Designing an antibody Fv against a Bacteroidota disulfide oxidoreductase

The binder covers a patch of strands, adjoining loops and one side of a helix on a disulfide oxidoreductase from Bacteroidota. This surface mixes lysines, arginines and histidines with hydrophobic side chains.

Target sequence: MSRKIKLIWDFKGPVCLKTAEHHAIHLKEFAQMENLPFYDIGFIEISEMHANAFVIVDDINMKTYRDALKPHRGELG

Starting binder: VH: QVQLVQSGAEVKKPGASVKVSCKAFGYTFTLYYIHWVRQAPGQGLEWVGWIYLDNGNTRYAQKFQGRVTMTRDTSISTAYMELSRLRSDDTAVYYCARREIGGSPALDSWGQGTMVTVSS VL: DIQMTQSPSSVSASVGDRVTIACQASQYIDWLINWYQQRPGKAPQLLIYAEDNLASGVPSRFSGSGSGTDFTLTINSLQPEDFATYYCQQSFNGILTFGGGTKLEIK

Structure prediction before any mutation:
């Protein structure tokens, strides 16, 4: 079964949303520079002190993203 | 200095329930997950579940689904784990441990443990 | 669920020895693991996180590595305080699974 993997970076603190937004820009730049496919790239505000950035990739590409960008955690996407 | 202090030892009969508390000191309570991990005498570590203290969301290991409830009270920086319909093989030390957001999911601080003995 | 198989279950070694502890995932998880040290009668303590990062205060004689489903903890030049039980742990998909533990005993 082909899995979709959501790679996640969590940010905390008063500037967490802006930090997450900037990280999502870096994710998109990486994917473009490396010519790597993805399903989605974005960022989400969880609370005023917690936000995350993410990329959703096919399992076949997960290790390339993981090893280069060092996400904090992974989930089925 | 981060410290997690758990409630004292409990002795219960089969079929009863137990509620263990875990009070947090030295950090912002709501930016952490609290995990519960148990260890039967002479055995290894077994994950029970977690609660995200920010919103109260929980995840339980399948083995405990339907018997465990994790809650928190942010006003007193305390997390709780309640296990119902106790059996003798629930005898274990129950640890709370924290996982900080913003890094790899690792349990970086542990409570002292709470011994729960279930005997007939 | 992903199982973590840890080997050996126990090992006897002397101060100064090099010891390697292995941990294997039951399926390809392609995710980094953590290691914990537990001394007798004490709570576990984080030793290594995200495969090869030492937790605060952990001496450099400890190291971690891994590839695919196979992960190792290495202790170079064992010290008396290193005789304890060691656990690996994975956290993919928001759940945790521990290995069965490896008890390191003085020879």
């Amino acid at each position: 079964m082909s899995r979709k993997i959501k790679l996640i970076w969590d940010f905390k603190g008063p500037v967490c949303l802006k930090t997450a937004e900037h990280h999502a820009i870096h994710l998109k730049e990486f994917a473009q520079m490396e010519n790597l496919p993805f399903y989605d790239i974005g960022f989400i505000e969880i609370s005023e002190m917690h936000a995350n950035a993410f990329v959703i990739v096919d399992d076949i590409n997960m290790k390339t993203y993981r090893d280069a960008l060092k996400p904090h955690r992974g989930e089925l996407g | 200095q981060v410290q997690l202090v758990q409630s004292g030892a409990e002795v219960k009969k089969p079929g009863a329930s137990v509620k263990v508390s875990c009070k947090a000191f030295g950090y912002t309570f709501t930016l952490y997950y609290i995990h519960w991990v148990r260890q039967a005498p002479g055995q290894g570590l077994e994950w029970v579940g977690w609660i995200y203290l920010d919103n109260g969301n929980t995840r339980y290991a399948q083995k405990f689904q339907g018997r465990v409830t994790m809650t928190r009270d942010t006003s007193i920086s305390t997390a709780y784990m309640e296990l119902s319909r106790l059996r003798s093989d629930d005898t274990a030390v129950y640890y709370c441990a924290r996982r900080e957001i913003g890094g790899s999911p690792a349990l970086d601080s542990w409570g002292q443990g709470t011994m729960v003995t279930v005997s007939s | 669920d992903i199982q973590m198989t840890q080997s050996p279950s126990s090992v006897s070694a002397s101060v100064g020895d090099r010891v390697t502890i292995a941990c294997q995932a039951s399926q390809y998880i392609d995710w980094l693991i953590n290691w914990y040290q537990q001394r007798p009668g004490k709570a576990p303590q984080l030793l290594i996180y995200a495969e090869d990062n030492l937790a605060s205060g952990v001496p450099s004689r400890f190291s971690g590595s891994g590839s695919g489903t196979d992960f190792t903890l290495t202790i170079n030049s064992l010290q008396p305080e290193d005789f304890a039980t060691y656990y690996c742990q994975q956290s993919f998909n928001g759940i945790l699974t521990f290995g069965g533990g490896t008890k390191l005993e003085i020879k």

All structures and changes in binding described here are computed, not measured. HC and LC mark the binder's heavy and light chain residues, and numbering is sequential along each chain.

At the start, LC W31 lies against target L7, M62, R66, P71, R73 and G74, while LC F92 covers target I5 and G74 to L76. HC Y52 hydrogen-bonds to target H50, and HC E100 forms a salt bridge with target K12. Each variant is made from, and compared with, the best design so far, called the baseline.

1. Problem: HC G102 grazes target D10 and H72, HC G103 grazes target H72, and LC L32 just reaches target R66. What follows from HC G102E, HC G103N and LC L32R? Solution: The variant ranks far worse and cannot be placed reliably on the target. Losing both glycines may strain CDR-H3, or the new arginine may repel target R66.

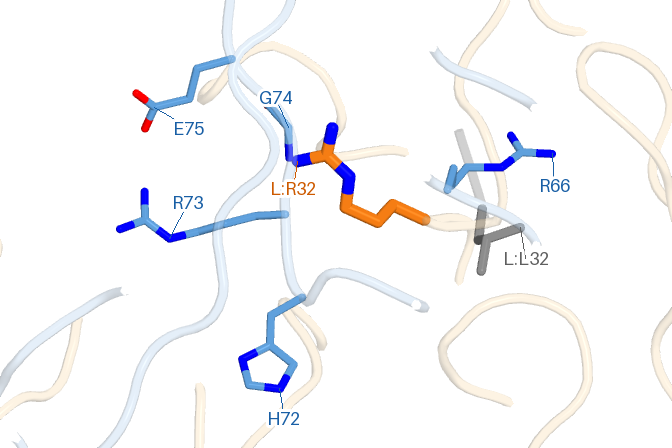
LC L32R overlaid on the baseline pose near target R66 and H72 to E75, with the old side chain gray, the new one orange and target residues blue. Here and below, any dashes link polar atoms that lie close in one sampled model; the text counts only contacts that most of the models share.

2. Problem: HC L31 brushes target M49, HC L53 has no lasting contact, and HC R99 sits near the like charge of target R73. How do HC L31D, L53P and R99Y fare? Solution: They give a far poorer predicted binder with no dependable pose. Any relief of repulsion seems outweighed, perhaps by the new acid or by proline's backbone constraint.

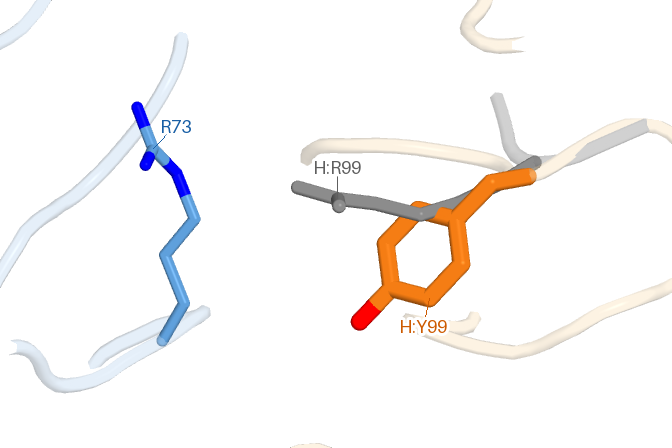
HC R99Y overlaid on the baseline pose beside target R73.

3. Problem: HC I101 rests on target K12 and H50, and LC Y28 skims target R3 and K63. LC D30 lies against target M62 and holds target R66 by a salt bridge and a backbone hydrogen bond. What do HC I101Q, LC Y28W and LC D30Q do? Solution: By the score the variant is far inferior, and its placement is uncertain. Losing the acid and a hydrophobic side chain are plausible causes, though the bulkier tryptophan may contribute.

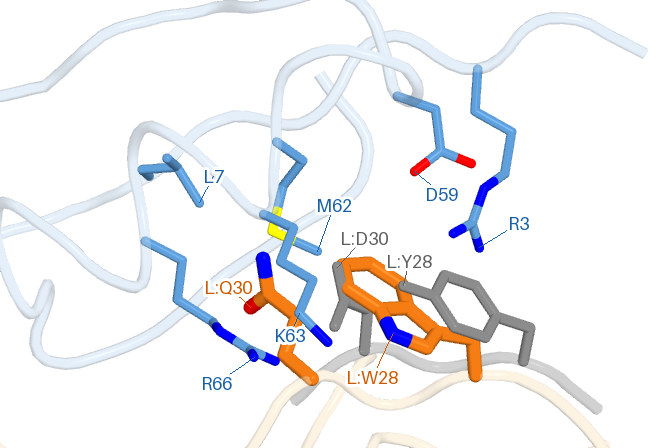
LC D30Q and Y28W overlaid on the baseline pose near target R3, M62, K63 and R66.

4. Problem: LC N93 pairs its backbone with that of target G74, lies against target L76 and hydrogen-bonds to that residue's backbone. What is the effect of LC N93V? Solution: It ranks far worse, with no trustworthy pose. Valine is branched near the backbone and has no polar group, so it probably fits this strand pairing poorly.

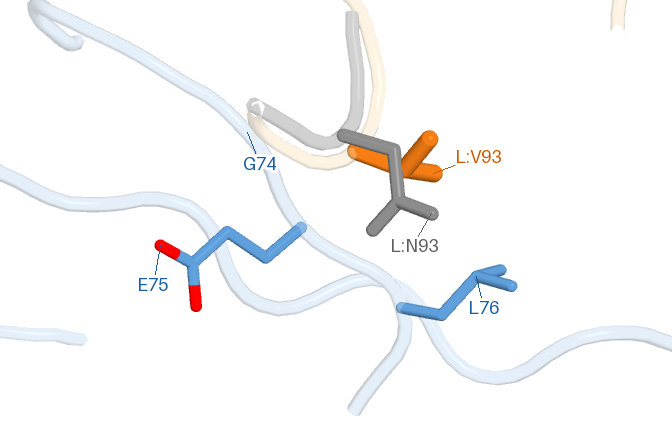
LC N93V with target G74, E75 and L76.

5. Problem: HC S104 makes no lasting contact. Does HC S104T change anything? Solution: The variant ranks about the same, and the baseline stays. Threonine also remains off the target. Elsewhere, backbone hydrogen bonds appear from HC I101 to target K12 and from LC Y28 to target R3, which LC I29 now touches too, all without evident benefit.

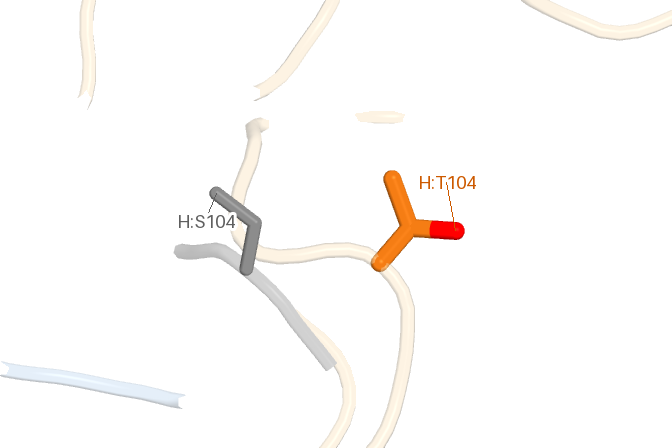
HC S104T, with the baseline overlaid on the new pose and no target residue within range.

6. Problem: HC G103 only grazes target H72. What happens with HC G103R? Solution: This is a better predicted binder and becomes the baseline. Arginine still only grazes target H72, but HC L31 settles against target M49, LC Y28 gains a backbone hydrogen bond to target R3, and LC D30 forms a salt bridge with target K63. The benefit may be indirect, through the shape of the loop.

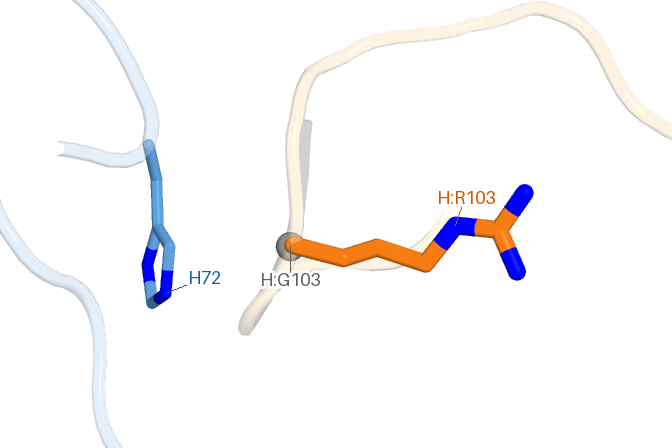
HC G103R beside target H72.

7. Problem: HC G102 skims target D10 and H72, HC P105 rests on target R73, and LC N93 runs along target G74 to L76. How do HC G102S, HC P105D and LC N93R perform? Solution: The combination is far inferior by the score and has no reliable pose. Losing the asparagine is a likely cause, given variant 4, but the CDR-H3 replacements may also hurt.

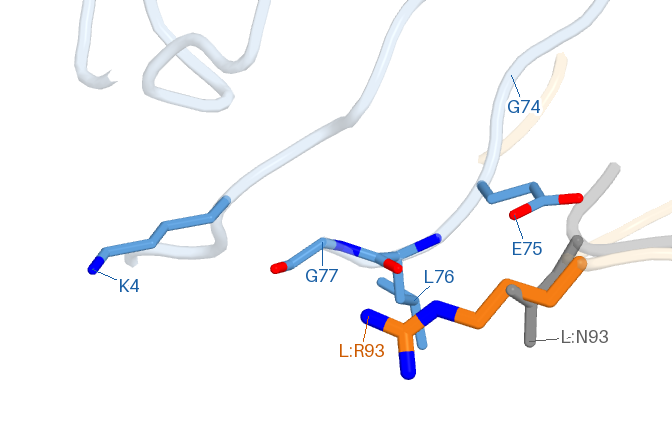
LC N93R overlaid on the baseline pose near target K4 and G74 to G77.

8. Problem: With the ring of HC P105 against target R73, what does HC P105S do? Solution: The variant ranks worse. Serine only brushes target H72 and R73, which suggests that the ring's packing is useful in this baseline.

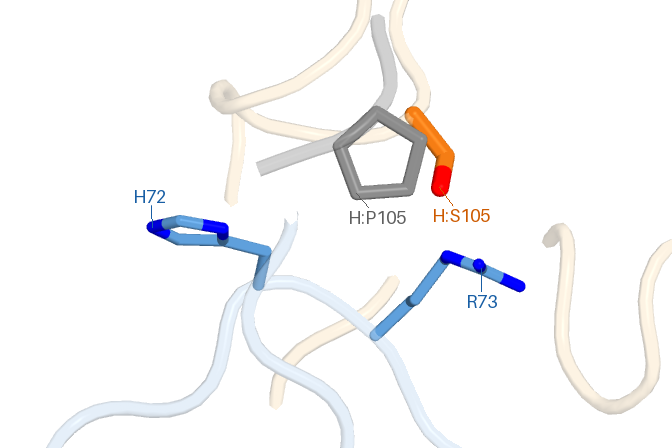
HC P105S with target H72 and R73.

9. Problem: HC F29 has no regular partner on the target. What comes of HC F29D? Solution: Predicted binding is about unchanged, so the baseline stands. Aspartate finds no partner either. The salt bridge from HC E100 to target K12 disappears, apparently at little cost.

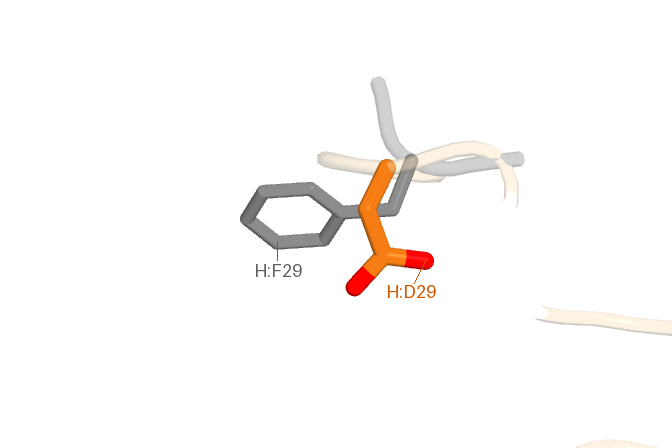
HC F29D, with no target residue close enough to draw.

10. Problem: HC L31 now lies against target K12 and M49. How does HC L31D fare alone? Solution: It makes a far poorer predicted binder, of uncertain pose. Despite the nearby lysine, the acid may pay heavily for shedding water beside methionine. This replacement could also account for variant 2.

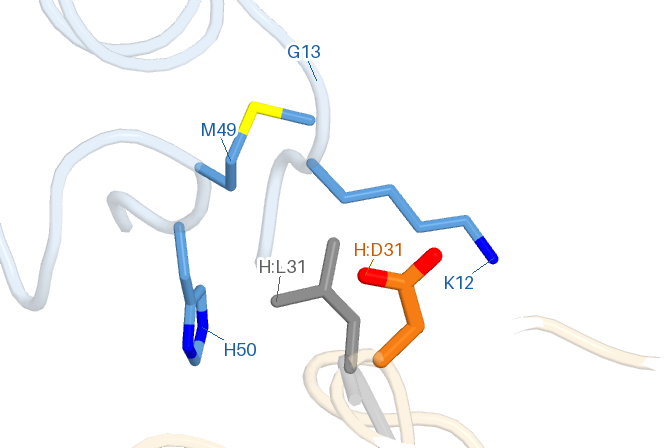
HC L31D overlaid on the baseline pose near target K12, G13, M49 and H50.

11. Problem: Neither HC L53 nor LC E51 keeps in contact with the target. Do HC L53P and LC E51D matter? Solution: The pair is inferior by the score. Neither new residue engages the target, so contacts do not explain the result. Proline may distort CDR-H2.

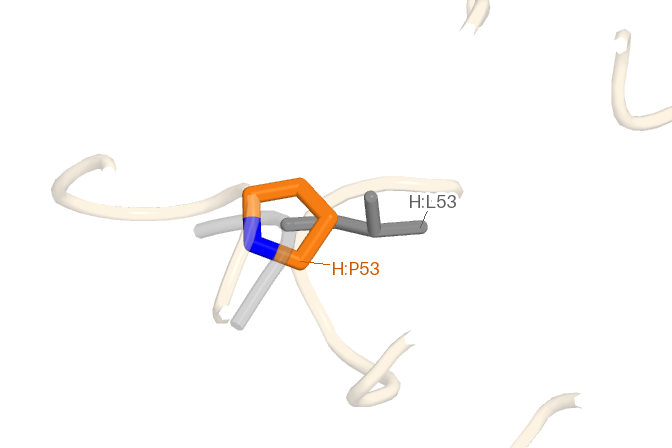
HC L53P, with no target residue within drawing range.

12. Problem: HC F29 stays off the target, HC S104 now grazes target H72, and LC L32 just reaches target R66. What results from HC F29D, HC S104Q and LC L32F? Solution: The variant ranks better, and all three replacements enter the baseline. HC D29 forms a salt bridge with target K12, HC Q104 hydrogen-bonds to the backbone of target K70 and P71, and LC F32 lies against target R66. LC D30 also gains packing with target K63 and LC E51 a salt bridge with target R66, while HC P105 loses its packing with target R73. Glutamine's reach and an aromatic face beside arginine could both help, but no replacement can be credited alone.

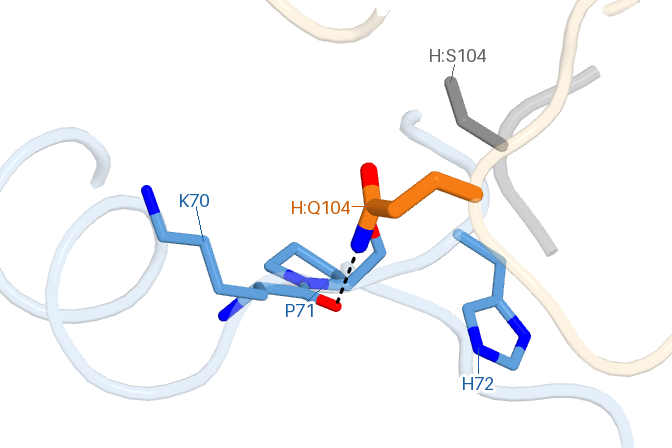
HC S104Q with target K70, P71 and H72.

13. Problem: HC L31 contacts target K12 and M49, and LC F32 contacts target R66. What about HC L31D with the reversal LC F32L? Solution: This ranks far worse and yields no dependable pose. The aspartate is the likelier cause, given variant 10, so the value of the phenylalanine remains unresolved.

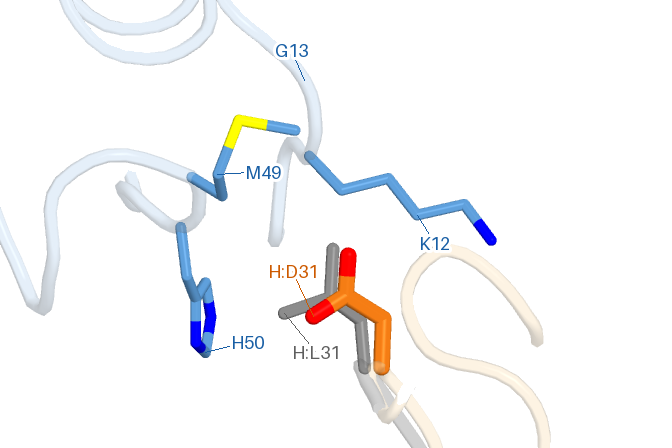
HC L31D superimposed on the baseline pose with target K12, G13, M49 and H50.

14. Problem: HC P105 now rests on target H72, and LC E51 forms a salt bridge with target R66. How do HC P105S and LC E51D fare here? Solution: The variant is superior by the score and becomes the baseline. HC S105 has no lasting contact, LC D51 only skims target R66, and HC Q104 loses its hydrogen bonds to target K70 and P71, while HC I101 gains packing against target D10. These contacts hardly explain the gain. Both replacements appear in poorer variants above, so their effects probably depend on the surrounding sequence.

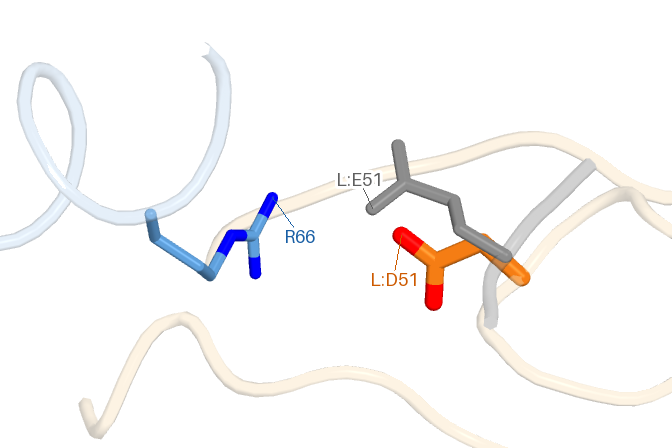
LC E51D beside target R66.

15. Problem: HC L31 still lies against target K12 and M49. What happens when HC L31G removes its side chain? Solution: The variant ranks about level and is not carried forward. Glycine merely brushes target K12, so leucine's packing seems dispensable. Aspartate's penalty therefore probably comes from what it introduces.

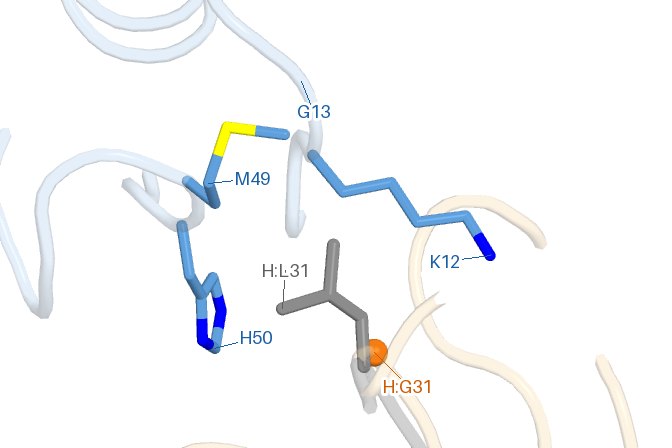
HC L31G with target K12, G13, M49 and H50.

16. Problem: HC L31 meets target K12 and M49, HC G102 grazes target D10 and H72, and LC F32 rests on target R66. What do HC L31Q, HC G102K and LC F32E bring? Solution: The result is a far poorer predicted binder. HC Q31 and K102 keep similar contacts, but LC E32 loses touch with the target, and LC Y28 loses its backbone hydrogen bond to target R3. Packing may matter more than opposite charge at LC position 32, although replacing the glycine could also be costly.

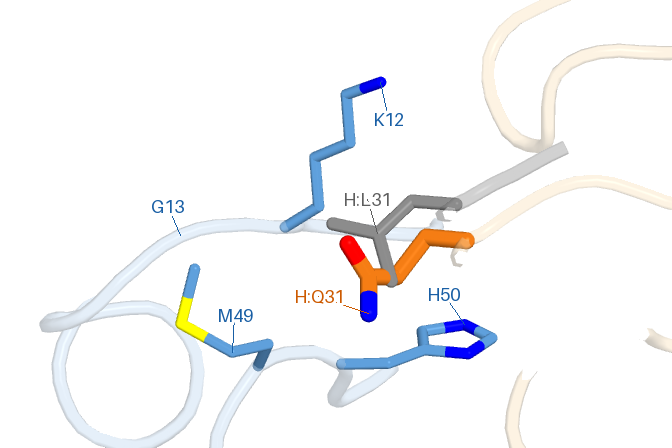
HC L31Q with target K12, G13, M49 and H50.

The best design is variant 14, which ranks far better than the start and has a confidently predicted interface. It carries HC F29D, G103R, S104Q and P105S, with LC L32F and E51D.

Final binder: VH: QVQLVQSGAEVKKPGASVKVSCKAFGYTDTLYYIHWVRQAPGQGLEWVGWIYLDNGNTRYAQKFQGRVTMTRDTSISTAYMELSRLRSDDTAVYYCARREIGRQSALDSWGQGTMVTVSS VL: DIQMTQSPSSVSASVGDRVTIACQASQYIDWFINWYQQRPGKAPQLLIYADDNLASGVPSRFSGSGSGTDFTLTINSLQPEDFATYYCQQSFNGILTFGGGTKLEIK

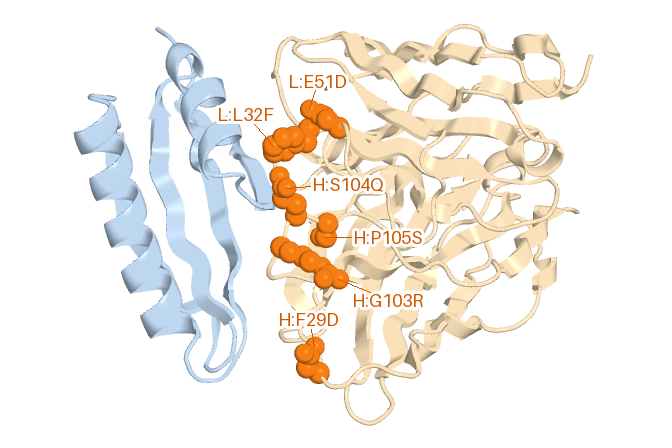
The final complex, with the target pale blue, the binder pale orange and side chains that differ from the start as orange spheres.

On this target, the predictions favor aromatic side chains at LC W31 and F92 over the hydrophobic patch, and asparagine at LC N93 along the target's G74 to L76 strand. They also favor an acid at LC D30 and a ring at LC F32 beside target R66. HC Y52 and the hydrophobic HC I101 cover target H50, while HC D54 hydrogen-bonds to target S47. Of these positions, only LC N93 is tested alone, so the others rest on modelled contacts or combined replacements.

In CDR-H3, the predictions favor arginine at HC 103, with glutamine at HC 104 and serine at HC 105 in the final combination. They disfavor aspartate at HC 31 and valine at LC 93. Less certainly, they argue against replacing HC G102, placing proline at HC 53, or putting either charge at LC 32.